# Substitutions in a minibinder against a Hoylesella DUF3256 protein

The binder covers a patch of β-strands and adjoining loops on a DUF3256 domain-containing protein from Hoylesella. This surface mixes aromatic, aliphatic and charged side chains, and the 91-residue minibinder meets it mainly with two helices. All structures and effects here are computed; none comes from a binding measurement.

Target sequence (possibly one domain of the protein): MRKIWLSMPDSIIPYLNKNQRLELVDYVDLKVKPEVKNQLRETSVIDTLTTNYVSITLNKASKMQLRLLPTTNEDSILCMVRTFNGPLPESSITFYTPHWQRLESPSIDLQQFAPSLIVRPDTMSQARFDELKGKIEVITVEASLTAENDNLMLRTAVPLLSHQEKESIRLIFLQRKLNWNGITYN

Starting binder: MSKRKKNEEFPDLDDVYEFLERRFVRHVKAAKKKGNYDAVEDAVKIFKEIRLLDFGLLKDYIDDFKEEATEFIQEEFGDTELGKKLKKYLQ

Co-folded model of the target and the binder:
Amino acid sequence: MRKIWLSMPDSIIPYLNKNQRLELVDYVDLKVKPEVKNQLRETSVIDTLTTNYVSITLNKASKMQLRLLPTTNEDSILCMVRTFNGPLPESSITFYTPHWQRLESPSIDLQQFAPSLIVRPDTMSQARFDELKGKIEVITVEASLTAENDNLMLRTAVPLLSHQEKESIRLIFLQRKLNWNGITYN
Amino acid sequence: MSKRKKNEEFPDLDDVYEFLERRFVRHVKAAKKKGNYDAVEDAVKIFKEIRLLDFGLLKDYIDDFKEEATEFIQEEFGDTELGKKLKKYLQ
């Protein structure tokens, strides 16, 4: 992952140049807090860096995760998840070669999973479900990669509600795990 | 809101802009459907995410977004209370 991070084109994160990306990796190696002030005058932080994974907080509004995934041909593919934190976090997913060439396949539209993340439990009436779902004004999809495995975790945002309402509305939320099969997430 | 010109220097930022634009449009349409200020506030926060890209490299994105978003809000809301509030927040 270090080599891929350092070879990243400046066009991927234009406000975090090659020297700043090198500084961040050097701080990880020195066991110092890996943070820099980027060109937007905001703090960027490497949260985790492993052999196959990096997680970075880019600024107050966004984060990025990168993971190397094994393909069926013994090659590797680079998965990038970019998340915007807002009141309703939402992600995009893109794929590259380990040399930062953008791939058109796999192609994943995370929003297509949105209906599967809000589901009526068997024990809940349709009327109660419709009442709770009605409090969700926009259904968004947040995706997360991990350092521990090749899985992709999908979830939607919980609305800003009272504590009591928040506990009730959680009953209709379903987190979904997608597995990497060597070609795509499913 | 498909009037944005491509930035040939930073193609990955075009993808980020399109993502944020679609995200904004979804929140504005939800606000229209529900007549709910909470969805308006969420749309405003998404616009602030776009403004965090404003550092000389990305000024054109901010200016294009403000113009296109103002036109879109006028088309969707006209002179309603929600429409006036949204346009004020884009300034």

Each mutant is compared with its parent, the best design so far, which is replaced only when a mutant improves on it. Substitutions are always in the binder, and target residues are identified as such.

## E49Y

The predicted effect of E49Y on binding is negative. In helix 2, glutamate lies against target F84 and hydrogen-bonds to the backbone of target G86. Tyrosine trades both for contact with target A61, and binder K45 and L52 lose their packing, suggesting that the ring fits poorly.

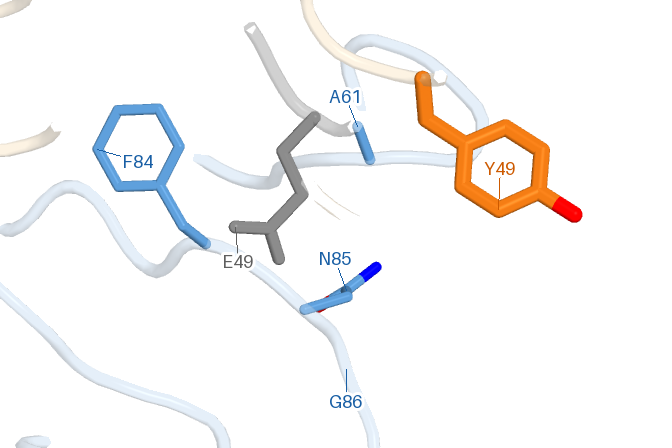
E49Y beside target A61, F84 and G86, with the old side chain gray, the new one orange and target residues blue. Only one of the repeated predictions is pictured each time, with dashes for its possible hydrogen bonds; the description keeps to bonds found in a majority of the models.

## E9R and L57I

With E9R and L57I, the binder is expected to bind about as strongly. Both lie in loops. E9 only grazes target S11, while L57 rests on target P14. Neither replacement keeps a steady contact, so these interactions appear dispensable in this parent.

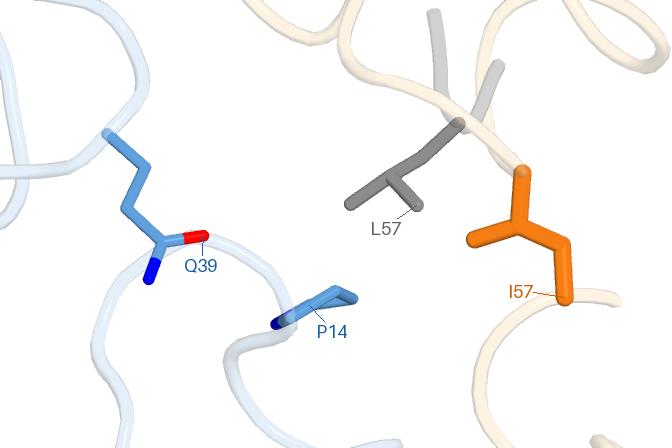
L57I with target P14 and Q39.

## L53F and D54N

The mutant carrying L53F and D54N is predicted to preserve affinity. Both original helix 2 residues merely brush target L40. Phenylalanine reaches target F84, but asparagine finds no steady partner and binder L52 leaves target A61. Gains and losses may cancel.

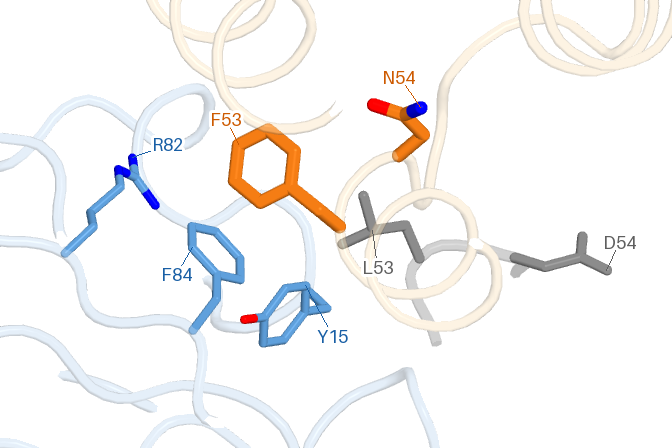
L53F and D54N with target Y15, R82 and F84.

## D12R

According to the model, D12R decreases binding. In helix 1, aspartate hydrogen-bonds to target S11 and Y96. Arginine still packs there, but exchanges those bonds for one to the backbone of target W100. Its positive charge may also be unwelcome near target R102.

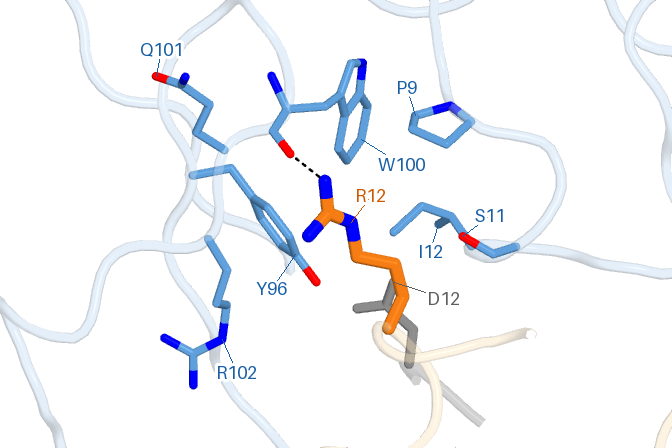
D12R among target S11, Y96, W100 and R102.

## L53M

For L53M, the prediction is better binding. Where leucine hardly reaches target L40, the longer, flexible methionine settles against target K60 and A61. This added packing seems to outweigh contacts lost by binder D42, K45 and E49. The mutant becomes the parent.

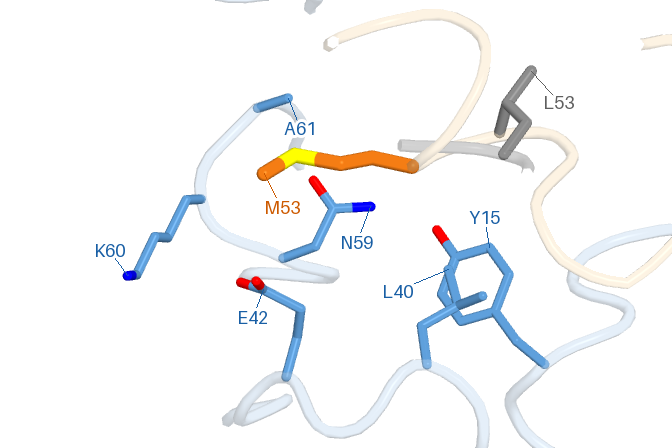
L53M with target L40, K60 and A61.

## L57P

L57P has a negative predicted effect. In the new parent, this loop leucine packs against target Y15, Q39 and L40. Proline holds none of them, and the binder shifts on the target. Since the earlier isoleucine mutant tolerated losing contact here, proline's backbone constraint may contribute.

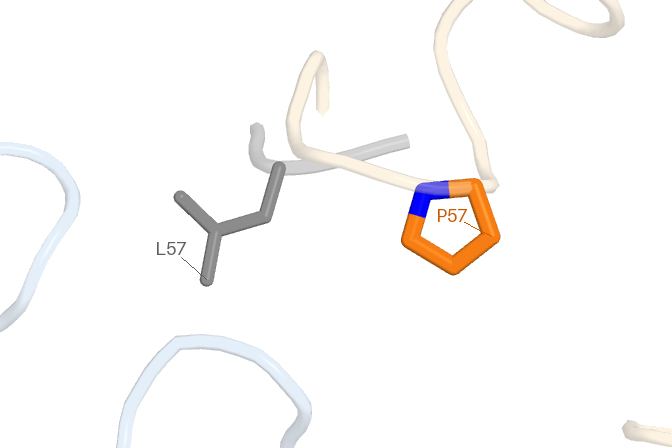
L57P, with the old binder laid onto the new pose and no target residue close enough to draw.

## F19L and L57A

Given F19L and L57A, the binder is expected to bind far less strongly. The F19 ring in helix 1 spans target F84, E90, S91 and S92, whereas leucine reaches only F84 and E90. Alanine gives up the loop contacts of L57, and the pose moves. Both substitutions remove hydrophobic surface, but their shares of the loss cannot be separated.

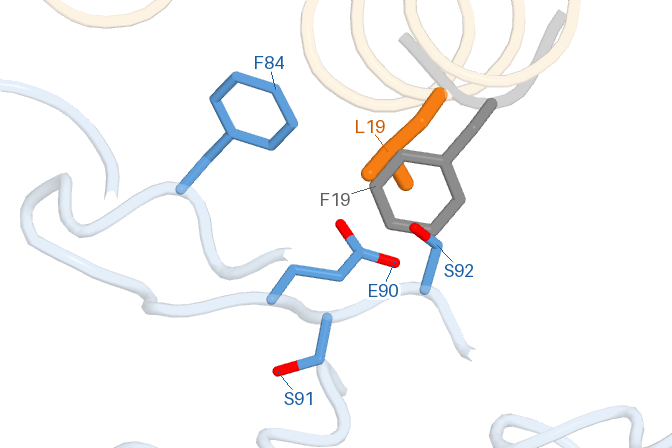
F19L against target F84, E90, S91 and S92.

## L13A and I46M

The combination of L13A and I46M is predicted to lower affinity. In helix 1, alanine loses leucine's contact with target P14. In helix 2, methionine only skims target G86 and P87, where isoleucine sat closely, and binder F47 also leaves that proline. Either loss of packing could be responsible.

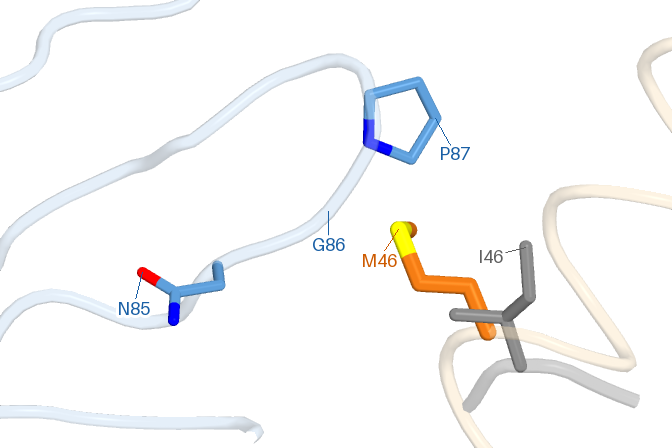
I46M beside target N85, G86 and P87.

## A31Y

In the model, A31Y increases binding. This helix 1 alanine has no steady target contact, but tyrosine extends to target E137 and V138. Its broad ring probably helps by covering valine and the hydrocarbon part of glutamate. A31Y is carried forward.

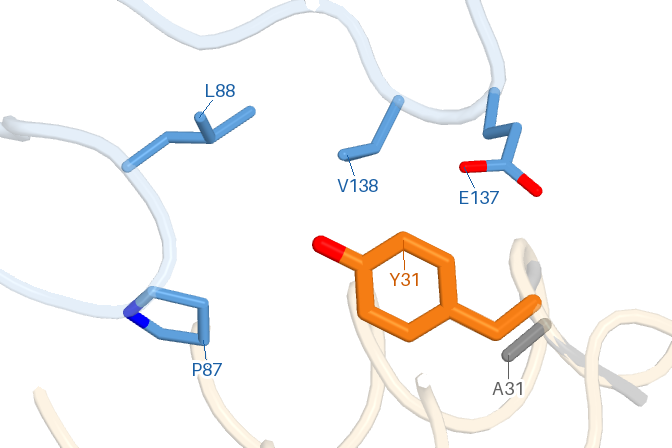
A31Y with target P87, L88, E137 and V138.

## E9L and A30E

For E9L with A30E, predicted binding is far worse, and the model cannot place the binder reliably. E9 is peripheral, whereas A30 in helix 1 sits against target V138. Forcing a larger, charged group against valine is a plausible cause, although neither substitution is tested alone.

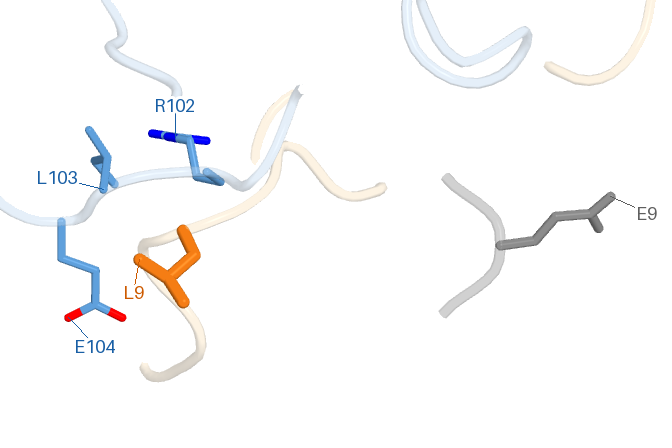
E9L near target R102, L103 and E104, with the mutant laid onto the parent's pose.

## F19Y

The computed effect of F19Y is strongly negative, leaving no dependable pose. Tyrosine adds only a hydroxyl to the ring that lies on target F84, E90, S91 and S92. The site may lack room for that group, or a hydrogen-bonding partner to compensate for burying it.

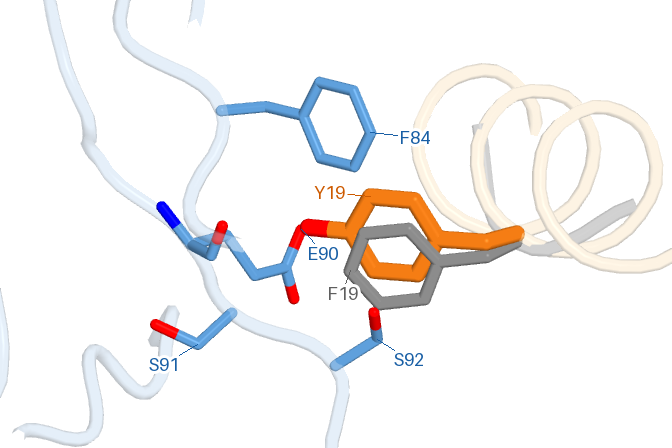
F19Y with target F84, E90, S91 and S92.

## V16Q

With V16Q, the binder is expected to bind less strongly. Valine in helix 1 touches target R82 and F84. Glutamine gains a hydrogen bond to R82 but loses F84, while binder M53 and D54 also shed contacts. The new bond apparently cannot replace compact nonpolar packing.

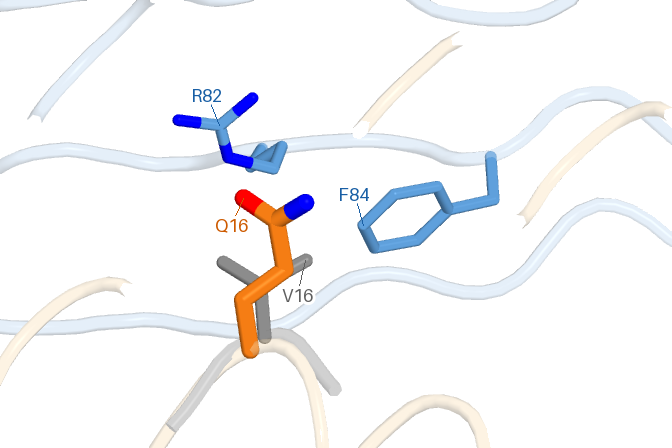
V16Q beside target R82 and F84.

## H27T

H27T is predicted to preserve affinity. The helix 1 histidine rests on target P87 and V138, which the shorter threonine scarcely reaches. The contacts do not explain why this loss is tolerated.

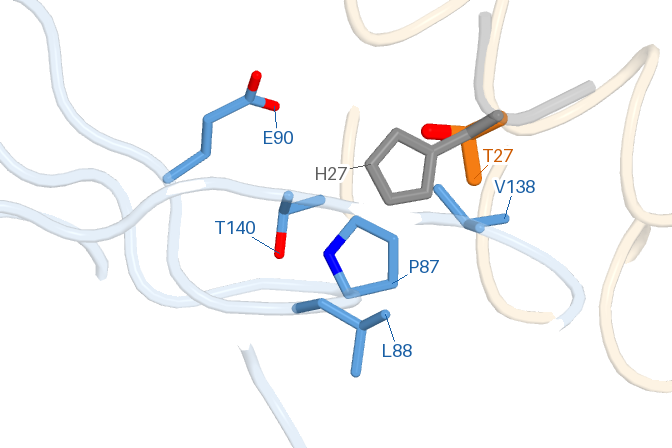
H27T with target P87, E90 and V138.

## P11R and R23M

According to the model, P11R and R23M together increase binding. Both lie in helix 1. Unlike proline, R11 reaches the target, forming a salt bridge with its E104 despite lying near its positive R102. M23 surrenders arginine's salt bridge to target E90 and hydrogen bonds to the target backbone, but packs against target F84 and E90. Either the new ion pair or the nonpolar packing could supply the gain, and both substitutions enter the parent.

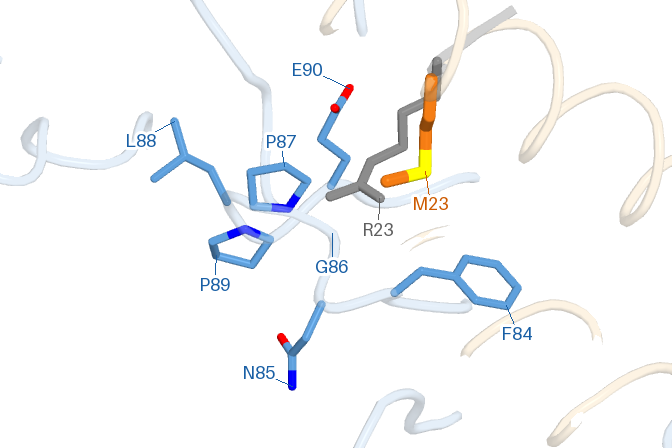
R23M beside the target segment from F84 to E90.

## D12E

For D12E, the prediction is no appreciable difference. Glutamate retains aspartate's packing on target I12, hydrogen bond to target Y96 and salt bridge with target R102. Read alongside D12R, this suggests that charge matters more than exact length.

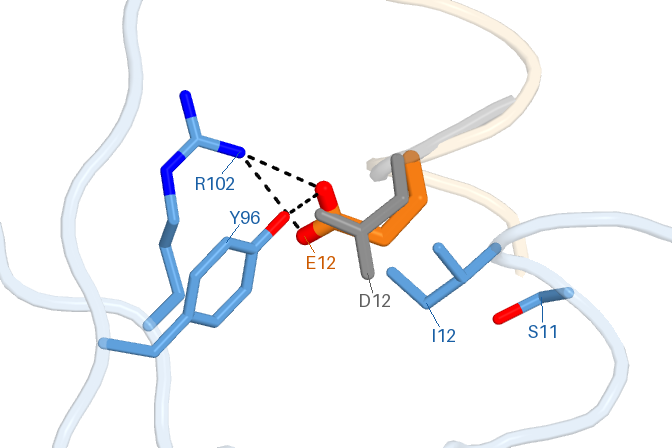
D12E with target I12, Y96 and R102.

## L20R

The modelled effect of L20R is negative. Like the helix 1 leucine, arginine touches target F84. It adds a hydrogen bond to the backbone of target A61, but binder M53 loses its packing on that alanine. Burying a charge here may cost more than the bond returns.

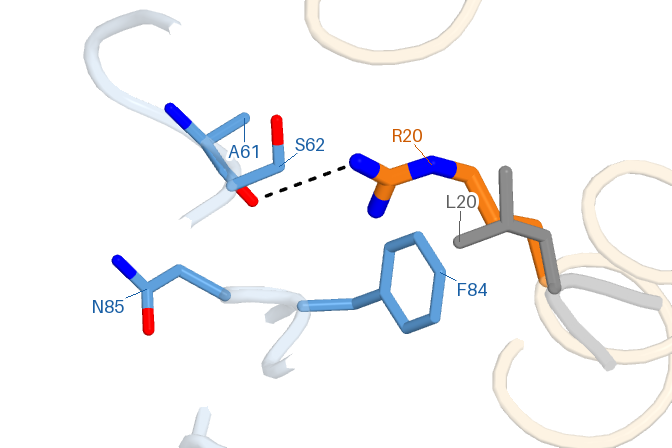
L20R with target A61, S62 and F84.

## I46V and D54S

With I46V and D54S, the binder is expected to bind about as strongly. Valine keeps target G86 but loses P87. Serine gives up aspartate's hydrogen bonds to target Y15, N59 and S62. Binder I50 gains contact with target F84, which may compensate.

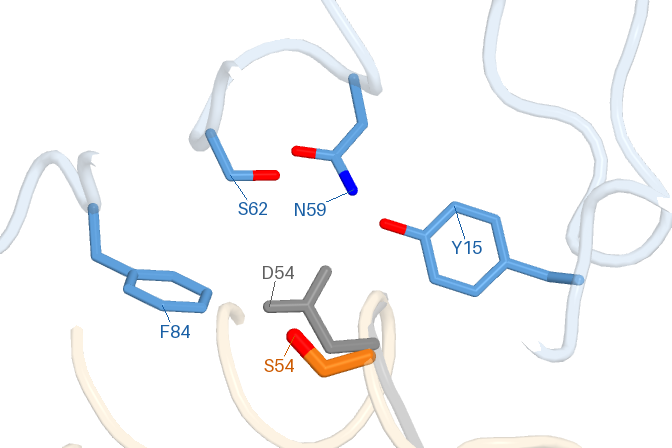
D54S with target Y15, N59, S62 and F84.

## M23Y and R26L

The mutant carrying M23Y and R26L is predicted to lower affinity sharply, with no reliable pose. Tyrosine may crowd the space methionine occupies against target F84 and E90. Leucine cannot reproduce the salt bridge from R26, also in helix 1, to target E90. Either change could be the cause.

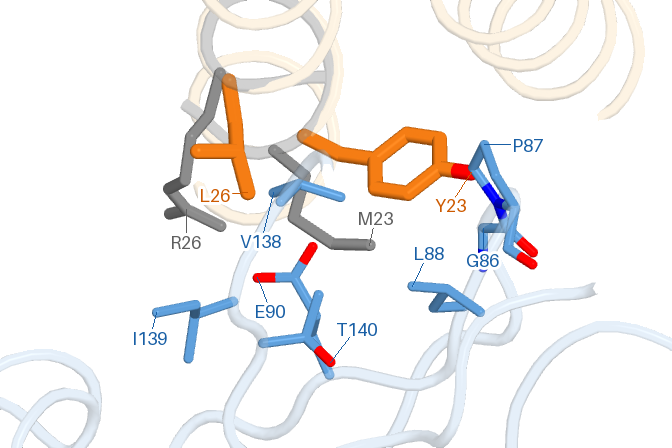
M23Y and R26L near target P87, E90 and V138, with the mutant laid onto the parent's pose.

## What this target wants from a binder

The best design carries P11R, R23M, A31Y and L53M. It is predicted to bind far better than the starting binder, through a confidently modelled interface.

Final binder: MSKRKKNEEFRDLDDVYEFLERMFVRHVKAYKKKGNYDAVEDAVKIFKEIRLMDFGLLKDYIDDFKEEATEFIQEEFGDTELGKKLKKYLQ

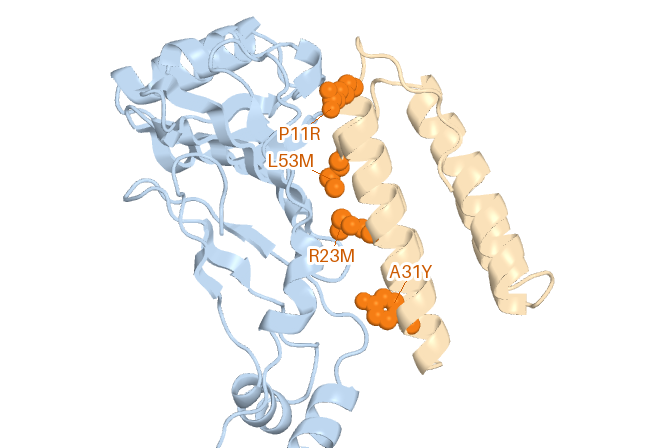
The final complex, with the target pale blue, the binder pale orange and side chains that differ from the start as orange spheres.

The predictions favor a nonpolar center over target F84, built from binder V16, F19 and L20. Beyond it, they favor methionine at binder position 53 against target K60 and A61, and tyrosine at position 31 against target E137 and V138. M23 and R11 are supported only as a pair.

Around this center, the favored charges complement the target: aspartate or glutamate at binder position 12 faces target R102, while binder R11 and R26 pair with target E104 and E90. Positions 27 and 54 appear more forgiving.

The predictions disfavor tyrosine at binder positions 19 and 49, glutamine at 16, arginine at 12 and 20, and proline at 57. Paired substitutions also suggest, less certainly, keeping A30 small and retaining L13 and R26. In the central patch, a new hydrogen bond is not predicted to make up for lost nonpolar packing.